# Editing a nanobody against a metal-sensing transcriptional repressor

The target was a metal-sensing transcriptional repressor from an unclassified Leptolyngbya.

Target sequence: MKTPPTPHCPDHQRRLRAVVKRLVIELGHLEHSLADGLQDANIRAAATGLDTAIDCLNEHLANCRDRAAHRAA

Starting nanobody, numbered sequentially rather than by an antibody scheme: QVQLQESGGGLVQAGGSLRLSCAASEHIPGLKSMGWFRQAPGKEREFVAAIRWKFGLPYYADSVKGRFTISRDNAKRTQYLQMSSLKPEDTAVYYCAANTGPIVSTSADEYAYWGQGTQVTVSS

This is the structural model for those sequences.
């Protein structure tokens, strides 16, 4: 269960979570192509880039949750 | 040092089921995915299944799709492989593996951590 949105950025958090979900789906598509034998350096680089972008967005979302938890404590 | 410990292997009749577990002894920094490989005598180690850790997205070799289910419990640092409709061809040593690279992979070379293996034997 996700924590409720903070009062600072509820719409932004919702939008960013939706972006993360879409990026995870696309990363899965690239990974399945690599698993099916399409071993291309550009596809691997693209998948790595998506993984990095997802990590950055998840870090941002985690910081928003930590800030809300700190204020509530 | 991180250690992976498999359990749940054994002897089972064809058509039967087994559930393998693999627990990490401690948190794995940078963990991206975990998986299972298997090796029958005289054959190369082959990919069975993997799961993206944070999202729970599973990946399966064609030979096990529809029969095996991979899952994980982050709080217990444990992944599971539920094997159903087992065939004699599934007989192998099953290895747990963990990958800290950015991409889920079917190549054993990309996995940094390995368990000791658990024997699964499927009799006809």
């Amino acid at each position: 269960m996700k924590t409720p949105p903070t009062p600072h950025c509820p719409d932004h958090q919702r939008r960013l979570r939706a972006v993360v979900k879409r990026l995870v789906i696309e990363l899965g598509h690239l990974e399945h192509s690599l698993a099916d034998g399409l071993q291309d350096a550009n596809i691997r680089a693209a998948a790595t880039g998506l993984d990095t972008a997802i990590d950055c967005l998840n870090e941002h979302l985690a910081n928003c949750r930590d800030r809300a938890a700190h204020r509530a404590a | 040092q991180v250690q992976l410990q498999e359990s749940g292997g054994g002897l089972v009749q064809a058509g039967g089921s087994l559930r393998l577990s693999c627990a990490a002894s401690e948190h794995i920094p940078g963990l991206k995915s975990m998986g299972w490989f298997r090796q029958a005598p005289g054959k190369e180690r082959e990919f069975v299944a993997a799961i993206r850790w944070k999202f729970g997205l599973p990946y399966y070799a064609d030979s096990v799709k529809g029969r095996f289910t991979i899952s994980r419990d982050n709080a217990k640092r444990t992944q599971y492989l539920q094997m159903s409709s087992l065939k004699p061809e599934d007989t192998a040593v099953y290895y747990c593996a963990a990958n800290t690279g950015p991409i889920v992979s079917t190549s054993a070379d990309e996995y940094a951590y390995w368990g000791q293996g658990t024997q699964v034997t499927v009799s006809s």

Every structure and outcome here was computed, and none was measured.

Trial 1. The edit P102->N replaced a CDR3 proline that lay against the target's T48 and D51. The variant was predicted to bind more loosely than the starting design, which remained the current lead. It could not be placed reliably on the target, perhaps because asparagine lacks the ring that stiffened the loop.

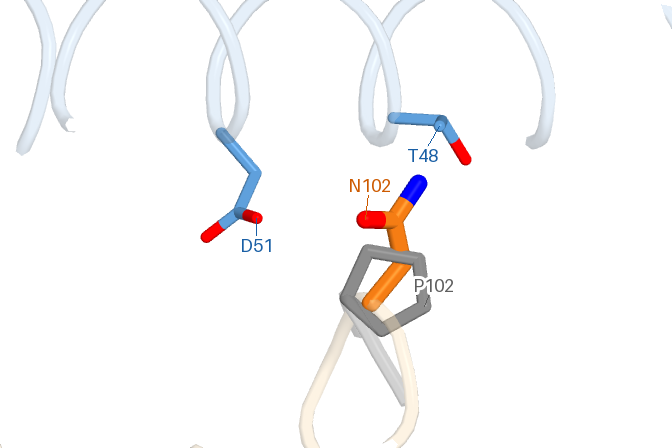
P102->N laid onto the earlier pose near target T48 and D51, with the old side chain gray, the new one orange and target residues blue. Here and below, any dashes link polar atoms that lie close in one sampled model; the description keeps to bonds found in a majority of the models.

Trial 2. I103->V shortened a CDR3 side chain that touched target E31, L34, R44 and A47. The modelled complex was tighter, and the variant became the current lead. Valine met E31, A47 and T48, while the binder's R52 lost its packing against target L27. The smaller branched side chain may have let the loop sit more comfortably on the target's helices.

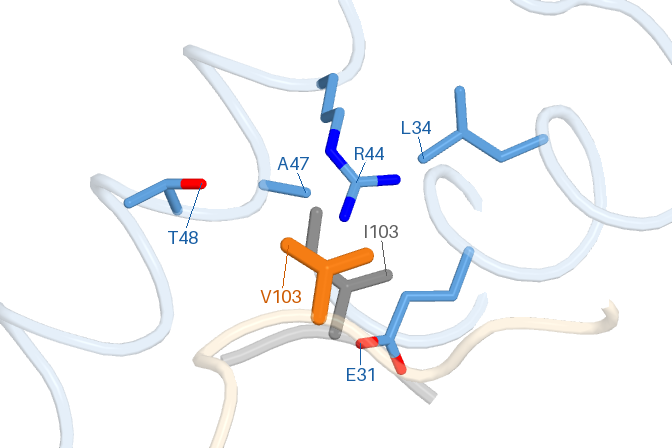
I103->V among target E31, L34, R44, A47 and T48.

Trial 3. K32->N in CDR1 was paired with Y59->F in CDR2. The lysine had formed salt bridges to target D51 and D55, and the tyrosine had rested on E31 and H32, hydrogen bonding to E31. Predicted binding held about steady, and the current lead was kept. N32 only grazed E31, F59 kept the packing without the hydrogen bond, and the binder's P102 and V103 lost some contacts. However, its K54 took over the bridges to D51 and D55 and its F55 reached target L27, which may have offset the losses.

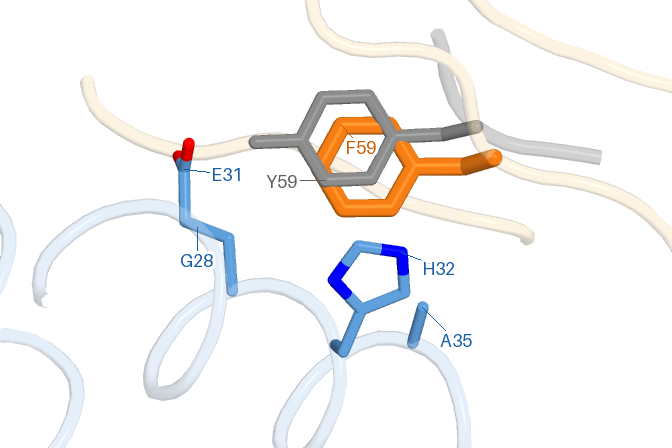
Y59->F beside target G28, E31, H32 and A35.

Trial 4. P102->R again replaced the proline lying against target T48 and D51. With arginine, the modelled complex appeared more stable, so this became the current lead. R102 kept both contacts, added packing and a hydrogen bond to T52, and formed salt bridges with D51 and D55. A long, positive side chain probably suited this acidic patch in a way that short, neutral asparagine could not.

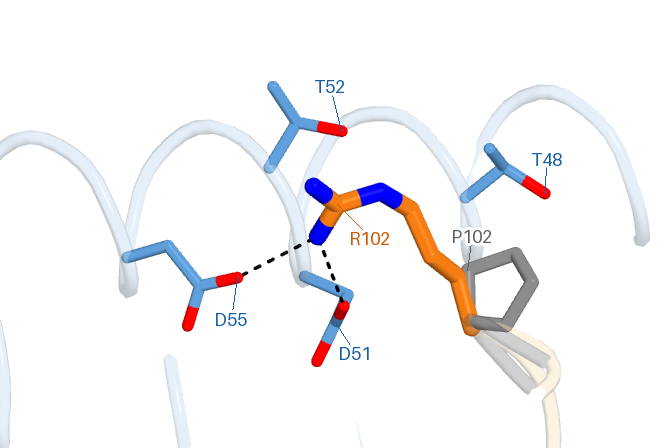
P102->R with target T48, D51, T52 and D55.

Trial 5. V104->I enlarged a CDR3 residue that pressed against target E31 and hydrogen bonded to it through the backbone. The edit shifted predicted binding sharply for the worse and was dropped. No dependable pose emerged. Even one extra carbon may have crowded the close approach that the backbone bond required.

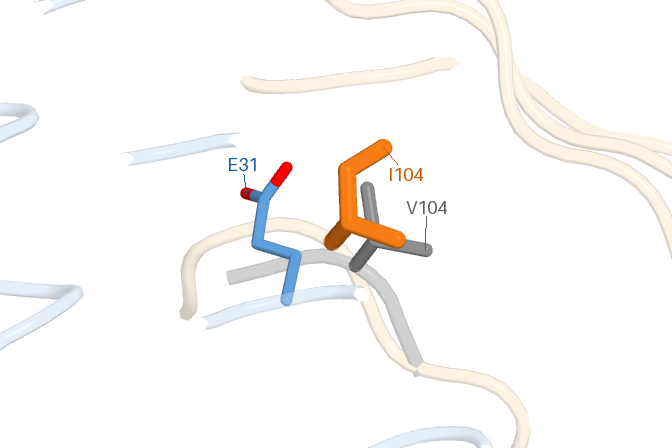
V104->I next to target E31.

Trial 6. V103->Y put an aromatic ring in place of the valine, which in the current lead touched target R44, A47 and T48. The predicted effect was strongly unfavorable, and valine stayed. The variant's position on the target was uncertain, plausibly because tyrosine was too bulky for a site that had preferred valine to isoleucine.

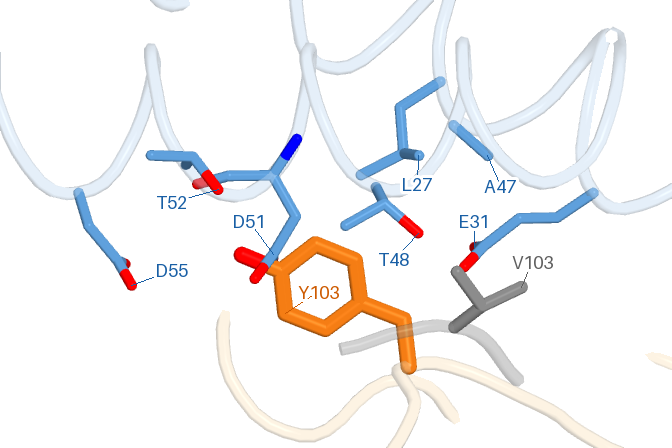
V103->Y laid onto the earlier pose, near target L27, E31, A47, T48 and D51.

Trial 7. F55->I exchanged the CDR2 ring that lay on target V24 and I54 for a branched aliphatic side chain. This binder was predicted to be far looser than the current lead and was set aside. It had no well-defined pose. Since both residues are hydrophobic, the patch probably needed the reach or flat face of the ring.

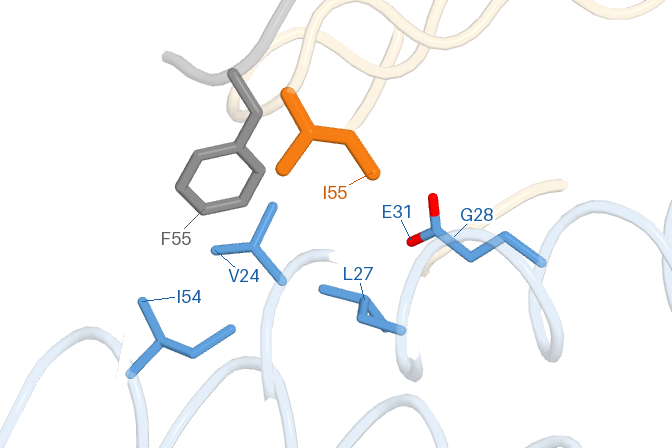
F55->I near target V24, L27 and I54.

Trial 8. R102->P and V103->A were made together in CDR3. The arginine had engaged target T48, D51, T52 and D55, and the valine R44, A47 and T48. The computed complex was much weaker, so the current lead stood. No reliable pose was found. Proline gave up the salt bridges and alanine offered less packing surface, but this trial could not apportion the loss.

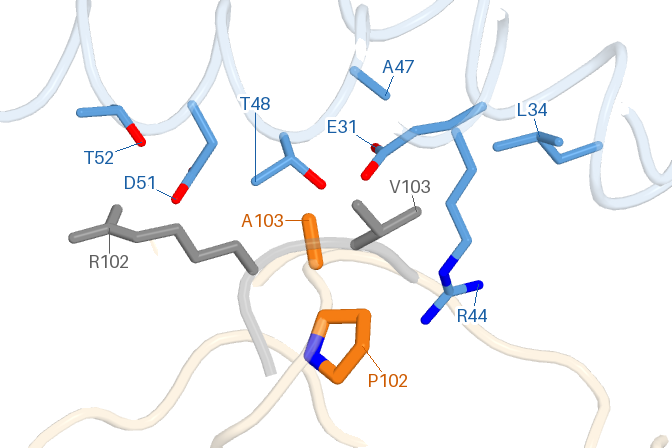
R102->P and V103->A laid onto the earlier pose, near target R44, A47, T48, D51 and T52.

Trial 9. L57->Y altered a CDR2 leucine that only brushed target V24 and G28. Introducing it gave far looser predicted binding, and leucine was retained. The variant did not settle convincingly on the target. The leucine's light contacts explain little, though there may have been no room for a ring so near the helix.

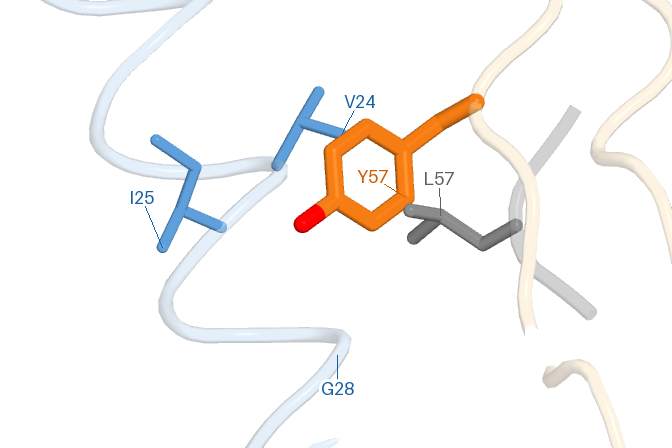
L57->Y beside target V24, I25 and G28.

Trial 10. F55->H and P58->A changed CDR2 together. The phenylalanine had covered target V24 and I54, and the proline's backbone had hydrogen bonded to H32. Carrying both, the modelled complex appeared far less stable, and neither was kept. Its arrangement was unresolved. A smaller, more polar ring may have suited the hydrophobic patch poorly, or alanine may have loosened the loop.

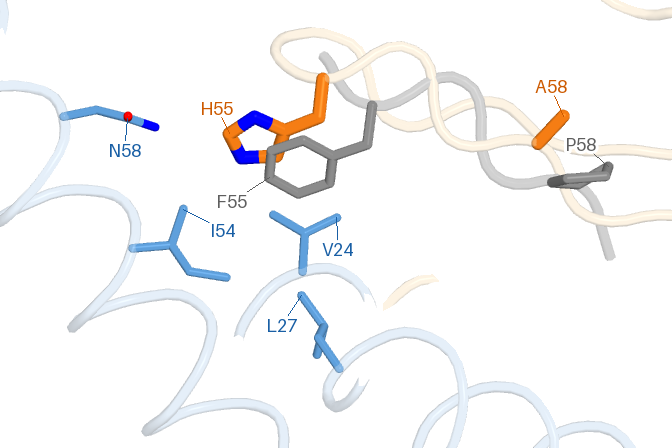
F55->H and P58->A, with target V24, L27, I54 and N58.

Trial 11. R52->N removed a CDR2 arginine that formed salt bridges with target E31 and D51. Placed in the current lead, it greatly weakened predicted binding and was discarded. No trustworthy pose remained. Asparagine presumably lacked both the length and the charge to link these acidic residues.

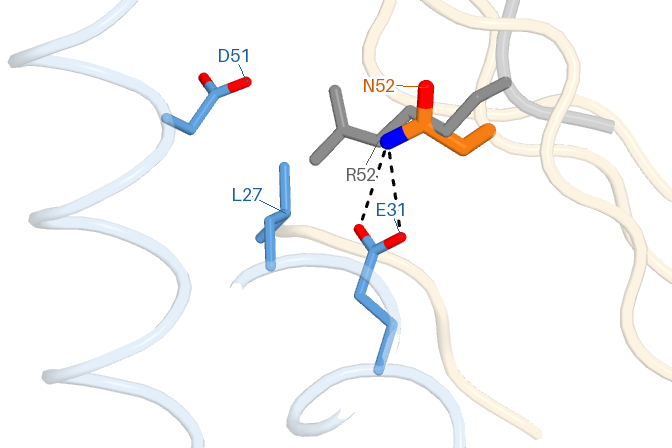
R52->N near target L27, E31 and D51.

Trial 12. K54->G removed the side chain of a CDR2 lysine that made only faint contact with target N58. The predicted effect was unfavorable, so lysine stayed. Glycine had no consistent contact with the target. So small a change in contacts does not explain the result, although lost positive charge or added loop flexibility might.

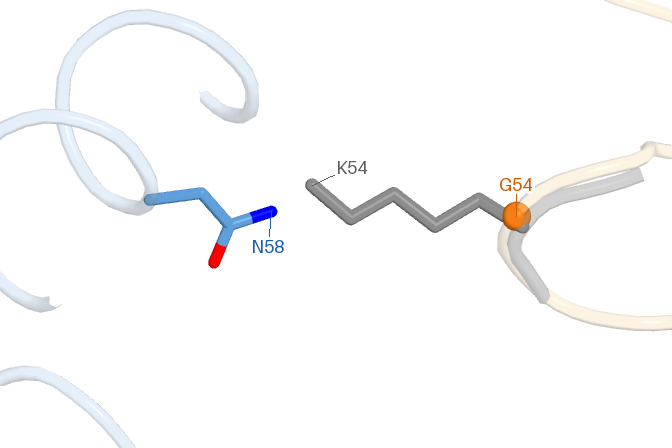
K54->G near target N58.

Trial 13. R52->H replaced the arginine bridging target E31 and D51, this time with a ring. The binder was predicted to be much looser, leaving the current lead unchanged. It could not be positioned with confidence. Histidine is shorter and mostly uncharged at neutral pH, so it probably shared asparagine's shortcomings.

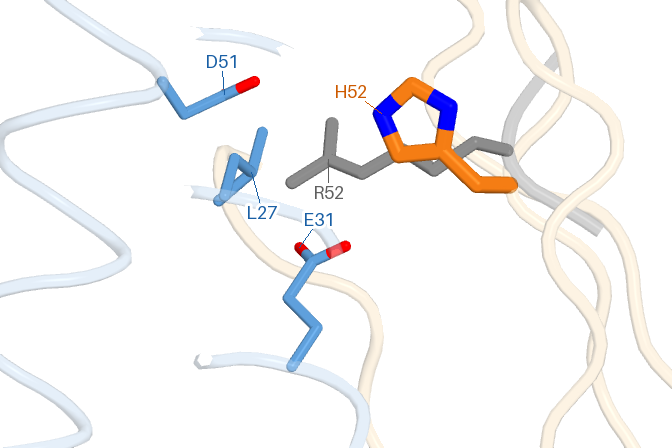
R52->H near target L27, E31 and D51.

Trial 14. R102->N was combined with V104->A. The arginine had packed along target T48, D51 and T52 and bridged to D51 and D55, while the valine had held E31. The predicted complex was far looser, and both edits were dropped. The pose was uncertain. Losing the positive charge and trimming the packing on E31 could each have contributed.

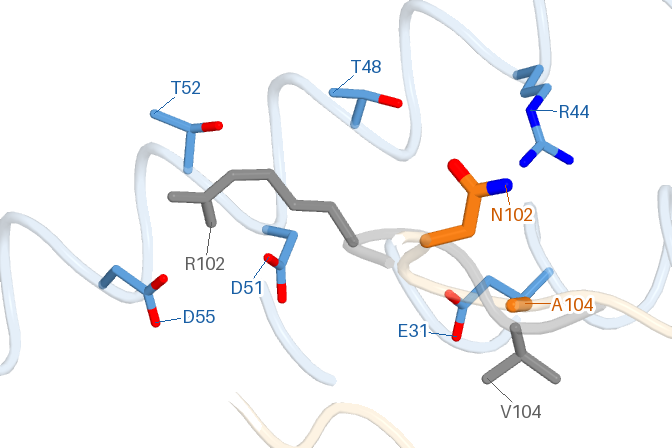
R102->N and V104->A laid onto the earlier pose, near target E31, T48, D51, T52 and D55.

Trial 15. V104->K placed a positive side chain where valine had met target E31 through packing and a backbone hydrogen bond. With this edit, predicted binding fell steeply, and valine was kept. No clear binding arrangement emerged. Together with the isoleucine result, this suggested that a compact fit mattered more here than a charge complementary to E31.

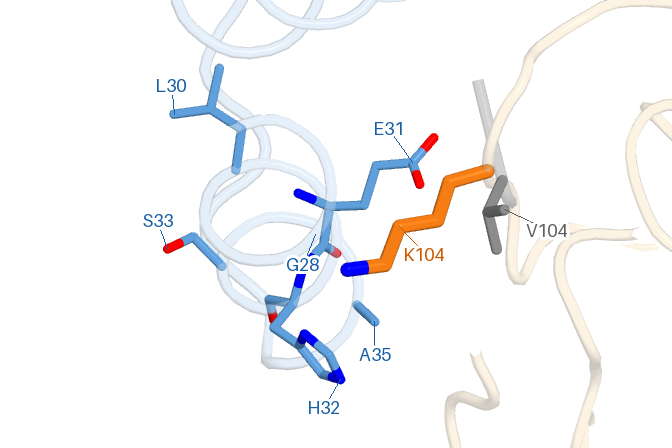
V104->K laid onto the earlier pose, near target G28, E31, H32 and A35.

Trial 16. V103->A, now on its own, trimmed the valine that touched target R44, A47 and T48. The modelled complex appeared much less stable than with the current lead, which stayed in place. The pose was again unreliable. Alanine was probably too small to fill the site, and this edit alone was enough to produce a large loss like that of trial 8.

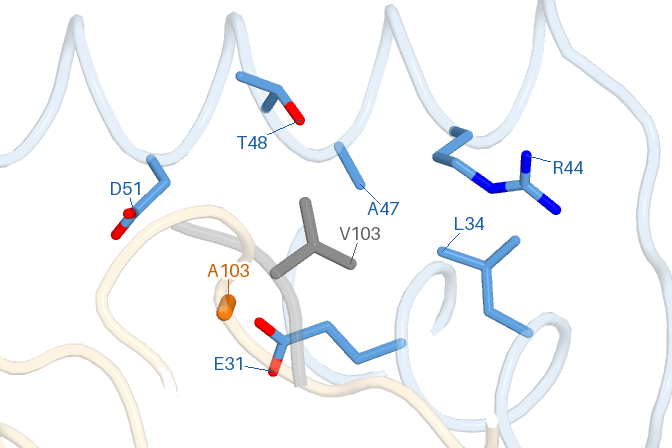
V103->A among target E31, L34, R44, A47 and T48.

Trial 17. F55->Y and P58->T changed the CDR2 ring on target V24 and I54 and the residue whose backbone bonded to H32. The pair shifted predicted binding favorably, and the variant became the current lead. Y55 kept the packing and gained a hydrogen bond to target N58, while T58 preserved the backbone bond to H32. The added hydroxyl is a plausible reason for the gain, but neither edit was tried alone.

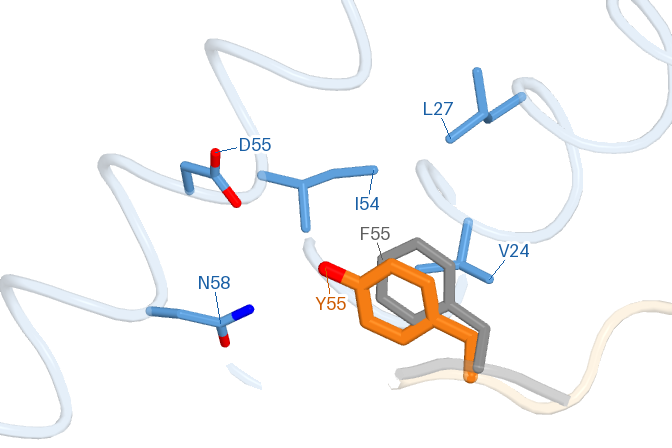
F55->Y with target V24, L27, I54, D55 and N58.

The best design overall carried F55->Y, P58->T, P102->R and I103->V. It was predicted to bind far better than the starting nanobody, with moderate confidence in the modelled interface.

Final sequence: QVQLQESGGGLVQAGGSLRLSCAASEHIPGLKSMGWFRQAPGKEREFVAAIRWKYGLTYYADSVKGRFTISRDNAKRTQYLQMSSLKPEDTAVYYCAANTGRVVSTSADEYAYWGQGTQVTVSS

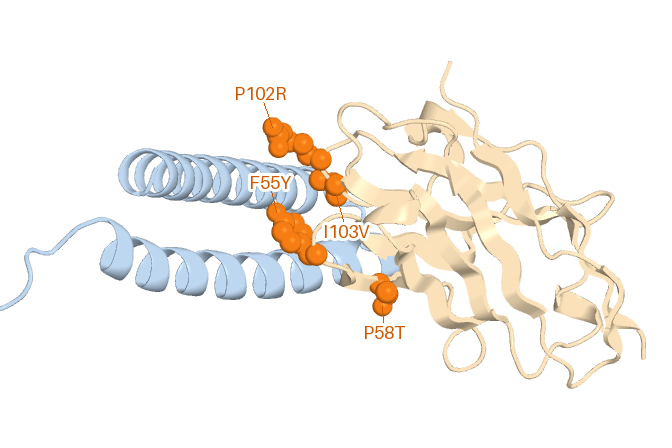
The whole final complex, with the target pale blue, the binder pale orange and side chains that differ from the start as orange spheres.

The predictions favored a binder that met the target's acidic E31, D51 and D55 with long, positive side chains, above all arginines at binder positions 52 and 102. K32 also bridged to D51 and D55, though it could be exchanged alongside Y59->F with little change, possibly because K54 stepped in. Lysine was favored over glycine at 54.

The packing positions called for particular shapes. Valine was favored at binder position 103, against target A47 and T48, and at 104, against E31. Position 55 preferred a large aromatic ring over target V24 and I54, with tyrosine, accompanied by T58, also reaching N58. The binder's T58 and Y59 at target H32 and E31, T106 at A35 and E110 at R44 completed the main contacts. Its framework D62 sat near the like-charged target D36, a possible repulsion that went untested.

The predictions argued against short, neutral side chains at binder positions 52 and 102, alanine or tyrosine at 103, side chains larger than valine at 104, isoleucine at 55 and tyrosine at 57.